# Fitting a nanobody to a mixed polar and hydrophobic surface

This site on a nucleotidyltransferase domain-containing protein from Bdellovibrionales posed a problem of mixed chemistry. Leucine, valine and tyrosine offered surface to bury, but they lay among asparagines and glutamates, which are costly to strip of water. Everything said here about binding rests on computed structures and outcomes, not measurements.

Target sequence: MGLLRLSKNPVGFDPIVKAKGIVQSIPSKALIRSARIFGSAVSGNMTPDSDLDILLTFDNLNNLELVKNEIFYVIKVDIAIDWIFKIHDDYELNKDIGGVCFEAAHYGKDIL

Starting nanobody: EVQLVESGGGLVQAGGSLRLSCVASGIIIKGHILAWYRQPPGNERDWVATIYRSLSGEADSVKGRFTVSRDNAKNTLYLQMNSLEPEDTATYYCWDAQEHIWGQGTLVTVSS

Computed backbone of the complex, before any changes:
């Protein structure tokens, strides 16, 4: 889900480098267990209207909720981001089955 | 106008305790994301702990020894530091995420 505002994908930047920078700007980033970018940013099919797809995992719900709120209140970006937040154990259970966890695990890249 | 002011730093022997305070003026901190950071001599500023409502998180290096808390009636953020080690020597800063403001810092020196 986009947190603050959506914008067109700027032409001429590396989306993986951009996503790494955004994650590194999160104040409590040390609480993030893993971070994966996936979707069109990785497959090379980005258009000006494409979102960055970023999946973050956390050891527990406390850490998930804390970082999620930091992202909502603190992170200001000029590109649309579809954030997915998961408990790491849930991500591990689903990453080889299907859905967004499968896509992030098998077709994504680490950006932490 | 809007200020965060840290206090409570000083010289302490290893194994000792200190409580840092961060008093806010010009804003009401209730409901804000508040954090402690520290800057060891000659190093970058490192995240220590964050509090948001009933949620809190601490860096692994201080987990179990440091506790972040707040007293909304006093408009004050606290950091209780126990079992201090020489590696905890740093200038400690409080930060308000919504206001994007830092305090001036308070020096903690832990002697062996």
């Amino acid at each position: 889900m986009g947190l603050l505002r959506l914008s067109k994908n700027p032409v001429g930047f590396d989306p993986i480098v951009k996503a790494k920078g955004i994650v590194q700007s999160i104040p409590s980033k040390a609480l993030i267990r893993s971070a994966r970018i996936f979707g069109s940013a990785v497959s090379g099919n980005m258009t000006p209207d494409s979102d960055l797809d970023i999946l973050l995992t956390f050891d527990n719900l406390n850490n998930l909720e804390l970082v999620k709120n930091e992202i909502f209140y603190v992170i200001k970006v000029d590109i649309a981001i579809d954030w997915i937040f998961k408990i790491h154990d849930d991500y591990e259970l689903n990453k080889d089955i299907g859905g967004v966890c499968f896509e992030a695990a098998h077709y994504g890249k680490d950006i932490l | 106008e809007v200020q965060l002011v840290e206090s409570g730093g000083g010289l302490v022997q290893a194994g000792g305790s200190l409580r840092l305070s961060c008093v806010a003026s010009g804003i009401i901190i209730k409901g804000h994301i508040l954090a402690w950071y520290r800057q060891p001599p000659g190093n970058e500023r490192d995240w220590v702990a964050t509090i948001y409502r009933s949620l809190s998180g601490e860096a692994d290096s201080v987990k179990g020894r440091f506790t972040v808390s707040r007293d909304n009636a006093k408009n004050t953020l606290y950091l209780q530091m126990n079992s201090l080690e020489p590696e905890d020597t740093a200038t400690y800063y409080c930060w308000d995420a919504q206001e994007h403001i830092w305090g001036q810092g308070t020096l903690v020196t832990v002697s062996s």

Numbering runs sequentially along each chain, not by an antibody scheme. The site comprised target loop residues P27 and S28 and helical residues A30, L31, N62, E65, L66, N69, E70, Y73 and V74. At the start, the binder's framework W47 covered S28, A30 and L31, while its CDR loops reached the rest of the contact surface. Each step was compared with the parent, the best design up to then.

## Step 1: Positions 52 and 55

Here's what Y to Q at position 52 and L to M at position 55 did: they sharply lowered predicted affinity. In the parent's CDR2, Y52 hydrogen-bonded to target N69 and packed against N69 and Y73, while L55 lay against target N62, E65 and L66. The variant had no reliable pose. Losing the ring was a plausible cause, though neither replacement was isolated.

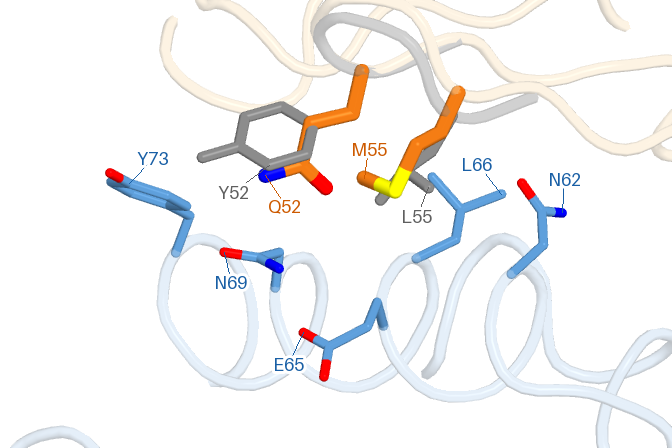
Y to Q at 52 and L to M at 55 on the parent's pose, with old side chains gray, new ones orange, and target N62, E65, L66, N69 and Y73 blue. The close-ups each come from a single predicted structure, whose polar contacts are dashed; some don't hold up in repeat predictions, and the text doesn't count them.

## Step 2: Positions 53 and 100

Next came R to K at position 53 and H to K at position 100, which left predicted binding about the same. Neither residue at CDR2 position 53 held a steady contact. In CDR3, H100 only grazed target V74, whereas K100 hydrogen-bonded to its backbone. That bond brought no evident gain, and the parent stayed.

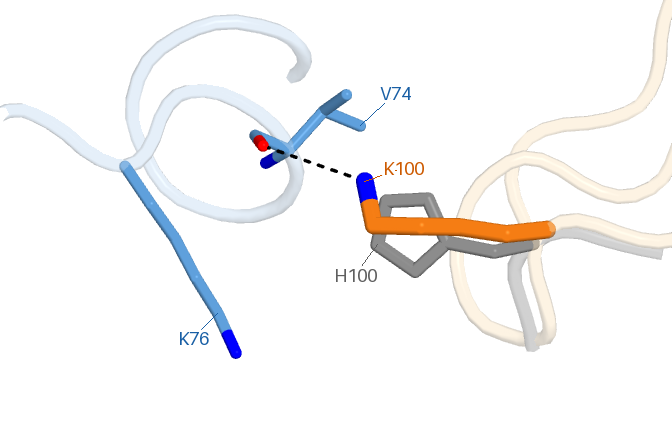
H to K at 100, with target V74 and K76.

## Step 3: Positions 33, 52, 55 and 57

With I to L at position 33, Y to H at 52, L to I at 55 and G to S at 57, predicted engagement faded badly. The parent's I33, in CDR1, rested on target N69, E70 and Y73, and G57 brushed target L31 and L66. No dependable pose emerged. Reshaping three packing residues at once may have spoiled the fit.

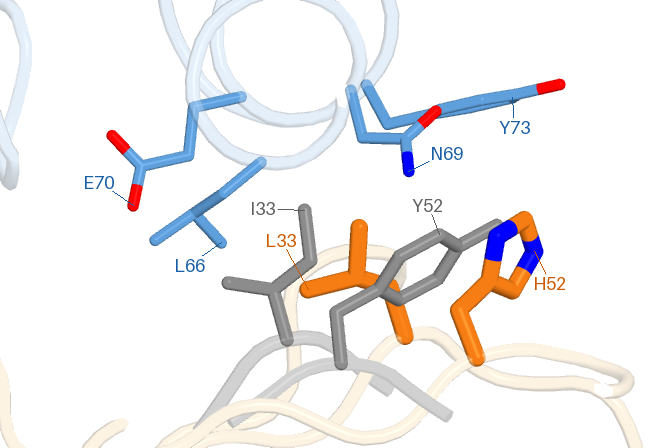
I to L at 33 and Y to H at 52, with target L66, N69, E70 and Y73.

## Step 4: Positions 33, 52, 55 and 56

With I to L at position 33, Y to F at 52, L to W at 55 and S to R at 56, the design ranked far below the parent in predicted binding. The parent's S56 made a backbone hydrogen bond to target N62, but the variant could not be placed with confidence. Tryptophan may have been too bulky for the space L55 filled, though the replacements could not be separated.

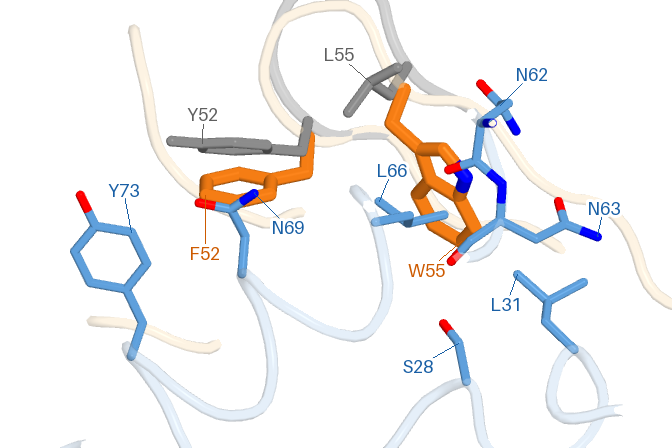
L to W at 55 and Y to F at 52 on the parent's pose, with target residues including N62, L66, N69 and Y73.

## Step 5: Position 50

For T to P at position 50, the computed verdict was much weaker binding. T50, in CDR2, had hydrogen-bonded to target S28 and packed against L66, and the variant gave no trustworthy pose. Proline has no hydroxyl and restricts the backbone, which this particular parent apparently could not accommodate.

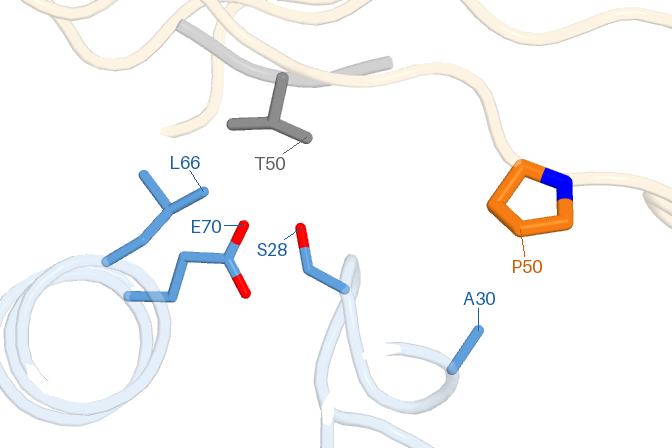
T to P at 50 on the parent's pose, with target S28, A30, L66 and E70.

## Step 6: Position 98

When the binder took on Q to R at position 98, its predicted engagement was impaired. Q98, in CDR3, had leaned on target Y73, but R98 kept no steady contact. Arginine can stack on aromatic rings, yet here its charged tip may have favored water.

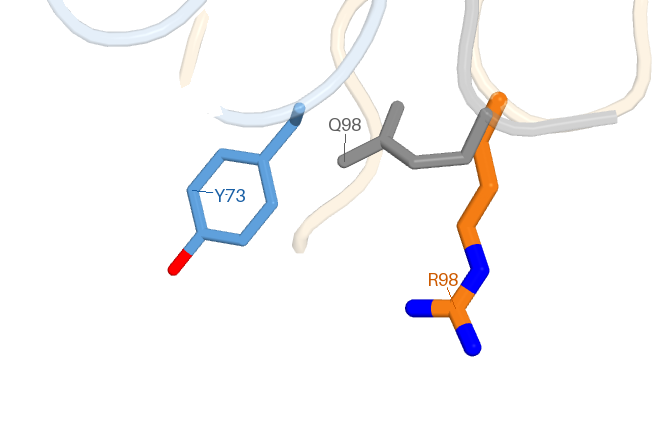
Q to R at 98, with target Y73.

## Step 7: Position 33

Here's what I to F at position 33 did: it cut predicted affinity severely. Isoleucine had fitted against target N69, E70 and Y73, while phenylalanine yielded no credible pose. The likely inference was that a broad, rigid ring did not fit so close to the helix.

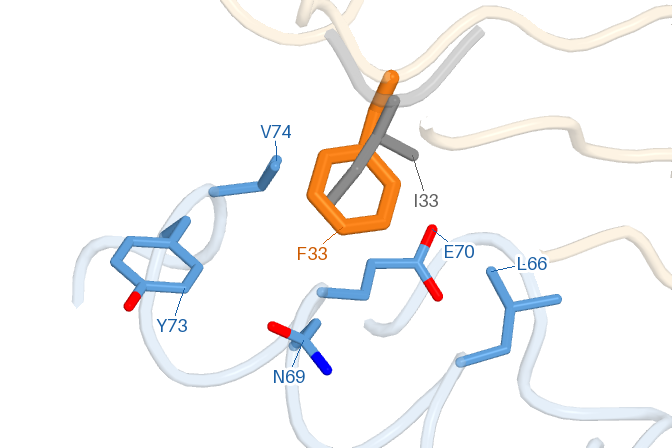
I to F at 33, with target L66, N69, E70, Y73 and V74.

## Step 8: Positions 30 and 52

Next came K to E at position 30 and Y to F at position 52, which helped predicted binding and became the new parent. Binder position 30, in CDR1, had no steady contact either way. F52 gave up the hydrogen bond to target N69 but still packed against N69 and Y73, suggesting that the ring mattered more than the hydroxyl. The gain could not be assigned to either replacement alone.

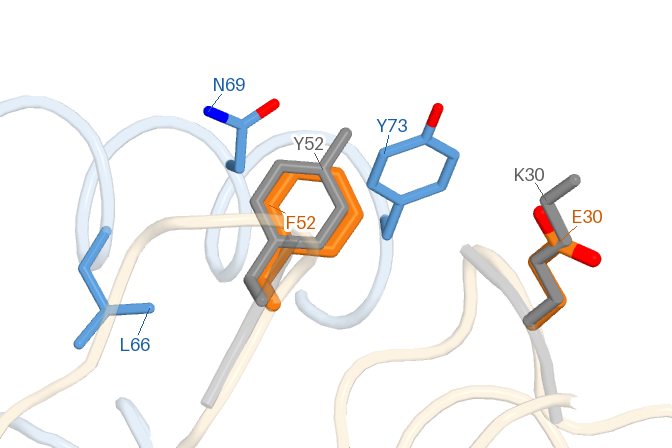
Y to F at 52 and K to E at 30, with target L66, N69 and Y73.

## Step 9: Position 56

With S to T at position 56, predicted engagement remained steady. The backbone hydrogen bond to target N62 survived, although the binder's L55 lost its contact with N62. A bond made through the backbone plausibly cared little about an added methyl group. The parent was kept.

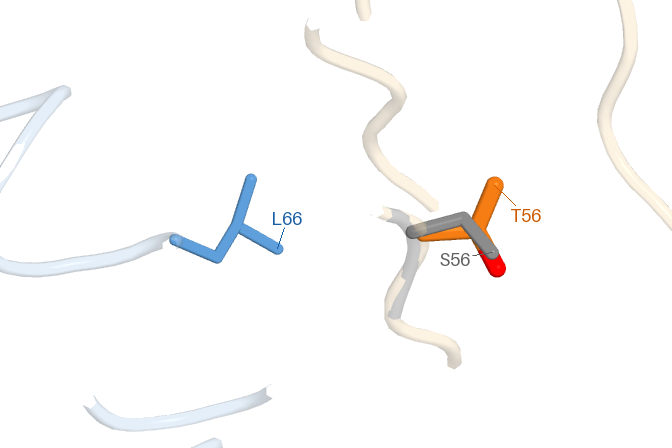
S to T at 56, with target L66.

## Step 10: Positions 33, 52, 56 and 57

With I to V at position 33, F to I at 52, S to A at 56 and G to H at 57, the design ranked far below the parent in predicted binding. The pose shifted. V33 traded target E70 for N69, I52 traded Y73 for L66, and A56 lost the bond to N62. H57 hydrogen-bonded to target S28 and packed against S28, L31 and L66, while the binder's W47 lost S28, A30 and L31. Histidine may have crowded out the tryptophan.

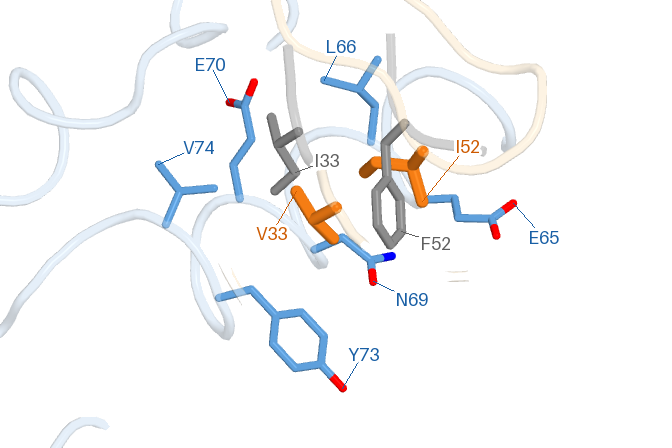
I to V at 33 and F to I at 52, with target residues including L66, N69, E70 and Y73.

## Step 11: Position 52

For F to I at position 52 alone, the computed verdict was far weaker binding. I52 kept target N69 and picked up L66 but left Y73. The binder's Q98 also lost Y73, and L55 lost N62. Hydrophobicity alone seemed insufficient: the position apparently needed a ring's reach and flat face.

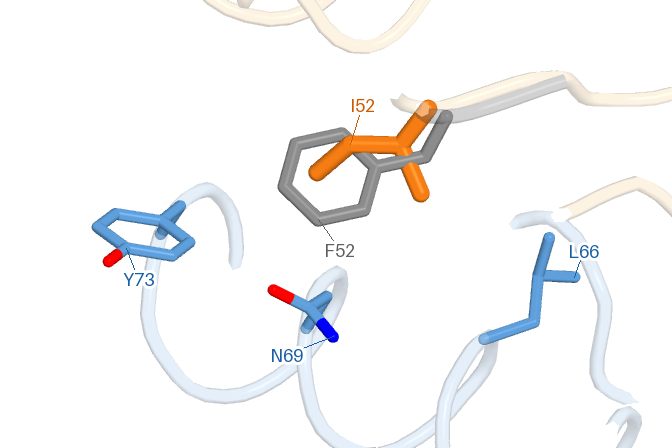
F to I at 52, with target L66, N69 and Y73.

## Step 12: Position 98

When the binder took on Q to M at position 98, its predicted engagement was enhanced, and this variant became the parent. Both residues packed against target Y73. Methionine's flexible, sulfur-containing chain probably suited the aromatic face better than glutamine's amide or the charged arginine of step 6.

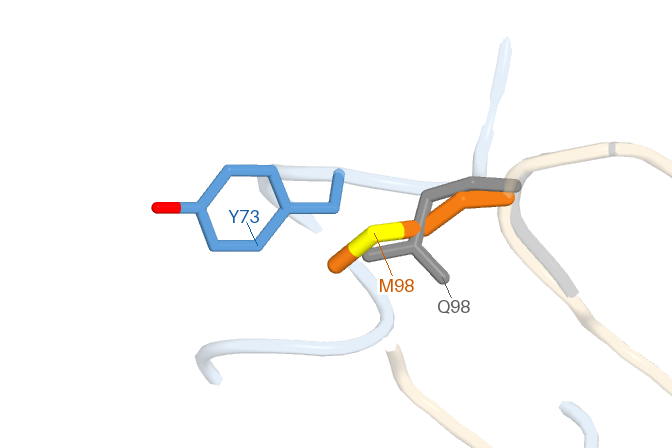
Q to M at 98, with target Y73.

## Step 13: Positions 32, 56, 58 and 99

Here's what H to Q at position 32, S to T at 56, E to Y at 58 and E to L at 99 did: they raised predicted affinity, and all were carried forward. Positions 32 (CDR1) and 99 (CDR3) still made no steady contact. T56 kept the bond to target N62, and Y58 (CDR2), like E58, only skimmed target L31. The contacts did not explain the gain, though shedding two negative charges near an acidic helix might have contributed.

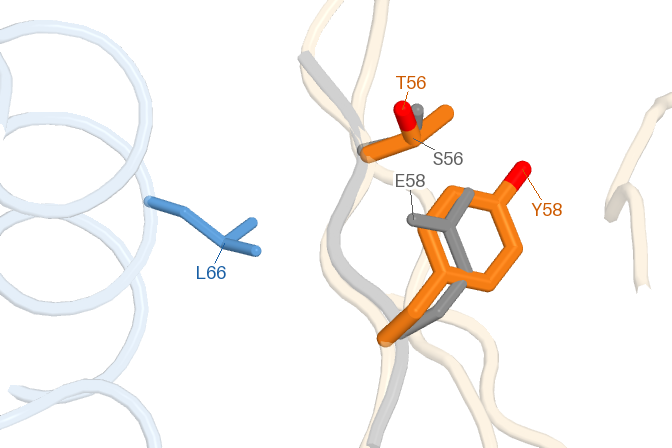
S to T at 56 and E to Y at 58, with target L66.

## Step 14: Positions 52, 53, 56 and 95

Next came F to L at position 52, R to N at 53, T to R at 56 and W to V at 95, which hurt predicted binding. L52 kept target N69 but lost Y73, and N53 lacked R53's faint touch on Y73. R56 preserved the bond to N62. In CDR3, V95 lost the packing that W95 had made on target P27. Elsewhere, binder I33 traded Y73 for N69, and T50 lost L66. Shrinking two aromatic residues probably left the site less well covered.

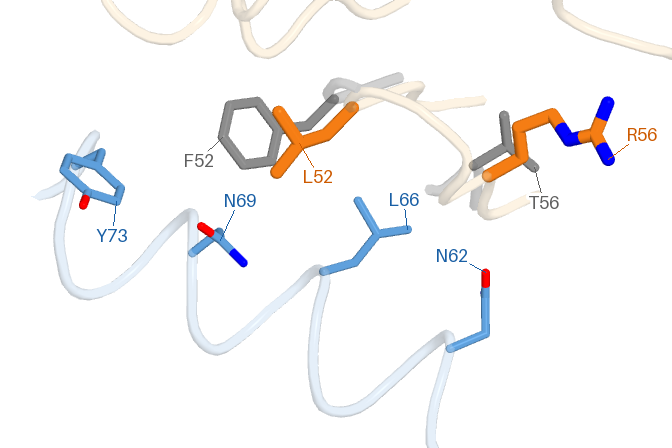
F to L at 52 and T to R at 56, with target N62, L66, N69 and Y73.

## Step 15: Positions 33, 52, 56 and 97

With I to L at position 33, F to L at 52, T to D at 56 and A to L at 97, predicted engagement faded. L33 and L52 both lost target Y73, with L33 gaining N69, while D56 retained the bond to N62. In CDR3, A97 had packed against target V74, and L97 added P27 and E70. Binder W47 traded A30 for P27, and T50 gained a hydrogen bond to E70. These additions apparently could not offset the loss at Y73.

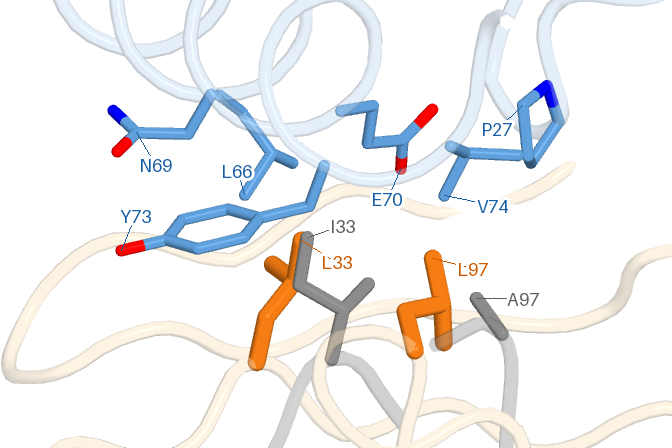
I to L at 33 and A to L at 97, with target residues including P27, E70, Y73 and V74.

## Step 16: Positions 33, 55, 57 and 97

With I to L at position 33, L to R at 55, G to A at 57 and A to S at 97, the design ranked far below the parent in predicted binding. No convincing pose formed. Putting polar side chains where L55 met target L66 and A97 met target V74 may have been costly, but no replacement was isolated.

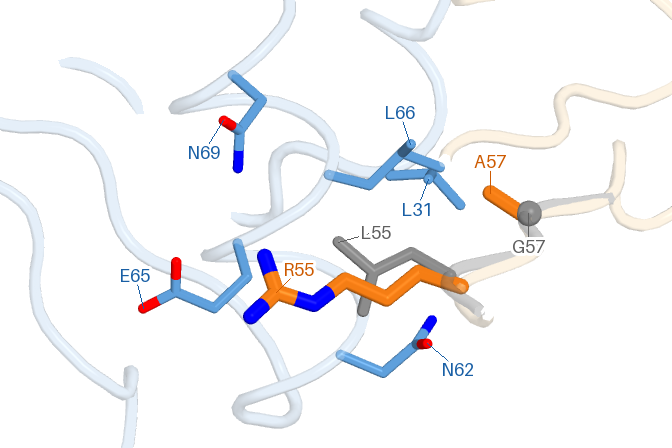
L to R at 55 and G to A at 57 on the parent's pose, with target L31, N62, E65, L66 and N69.

## Step 17: Position 50

For T to R at position 50, the computed verdict was much weaker binding. Threonine had bridged target S28 and L66, whereas the arginine variant had no reliable pose. A long, charged side chain probably lacked room there, even with target E70 nearby.

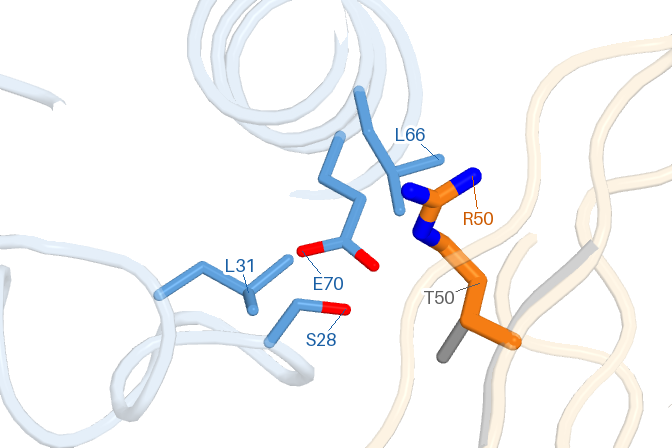
T to R at 50 on the parent's pose, with target S28, L31, L66 and E70.

## Step 18: Position 50

When the binder took on T to P at position 50, its predicted engagement was preserved, and the parent stayed. P50 still packed against target L66 and lost the hydrogen bond to S28, but binder W47 formed one to S28 instead. The same replacement had fared badly in step 5, so tolerance apparently depended on the rest of the design.

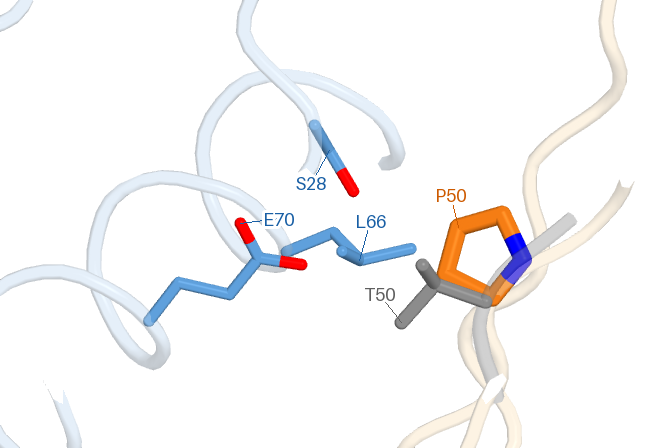
T to P at 50, with target S28, L66 and E70.

## The resulting design

The best design came from step 13 and combined the replacements from steps 8, 12 and 13. It ranked far above the start in predicted binding, with a confidently modelled interface.

Final nanobody: EVQLVESGGGLVQAGGSLRLSCVASGIIIEGQILAWYRQPPGNERDWVATIFRSLTGYADSVKGRFTVSRDNAKNTLYLQMNSLEPEDTATYYCWDAMLHIWGQGTLVTVSS

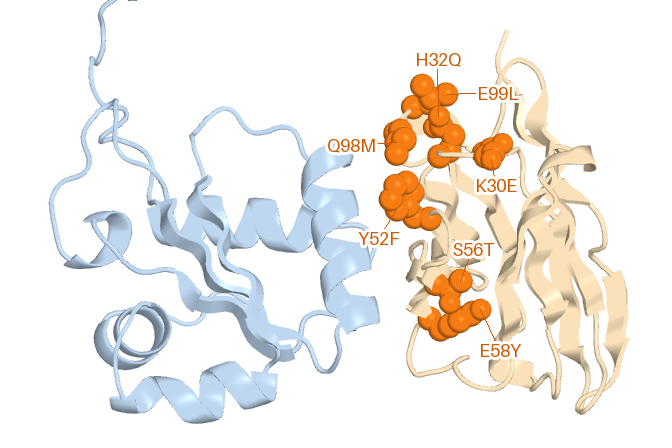
The whole final complex, with the target pale blue, the binder pale orange and side chains differing from the start as orange spheres.

## What the target wanted

The predictions favored surrounding target Y73 with nonpolar side chains: isoleucine at binder position 33, phenylalanine at 52 and methionine at 98. The ring at 52 appeared more important than a hydrogen bond to N69.

In the rest of the modelled interface, binder W47 covered target S28, A30 and L31, W95 met P27, A97 met V74, and L55 lay across N62, E65 and L66. Position 50 favored a compact residue against L66, with threonine more dependable than proline. Position 56 kept its backbone bond to N62 with several side chains, and serine and threonine performed alike.

The clearest things to avoid were phenylalanine at 33, isoleucine at 52, and arginine at 50 or 98. Replacing L55 or G57 always accompanied large predicted losses, though only in combinations. Extra contacts elsewhere did not rescue designs that loosened their hold on Y73.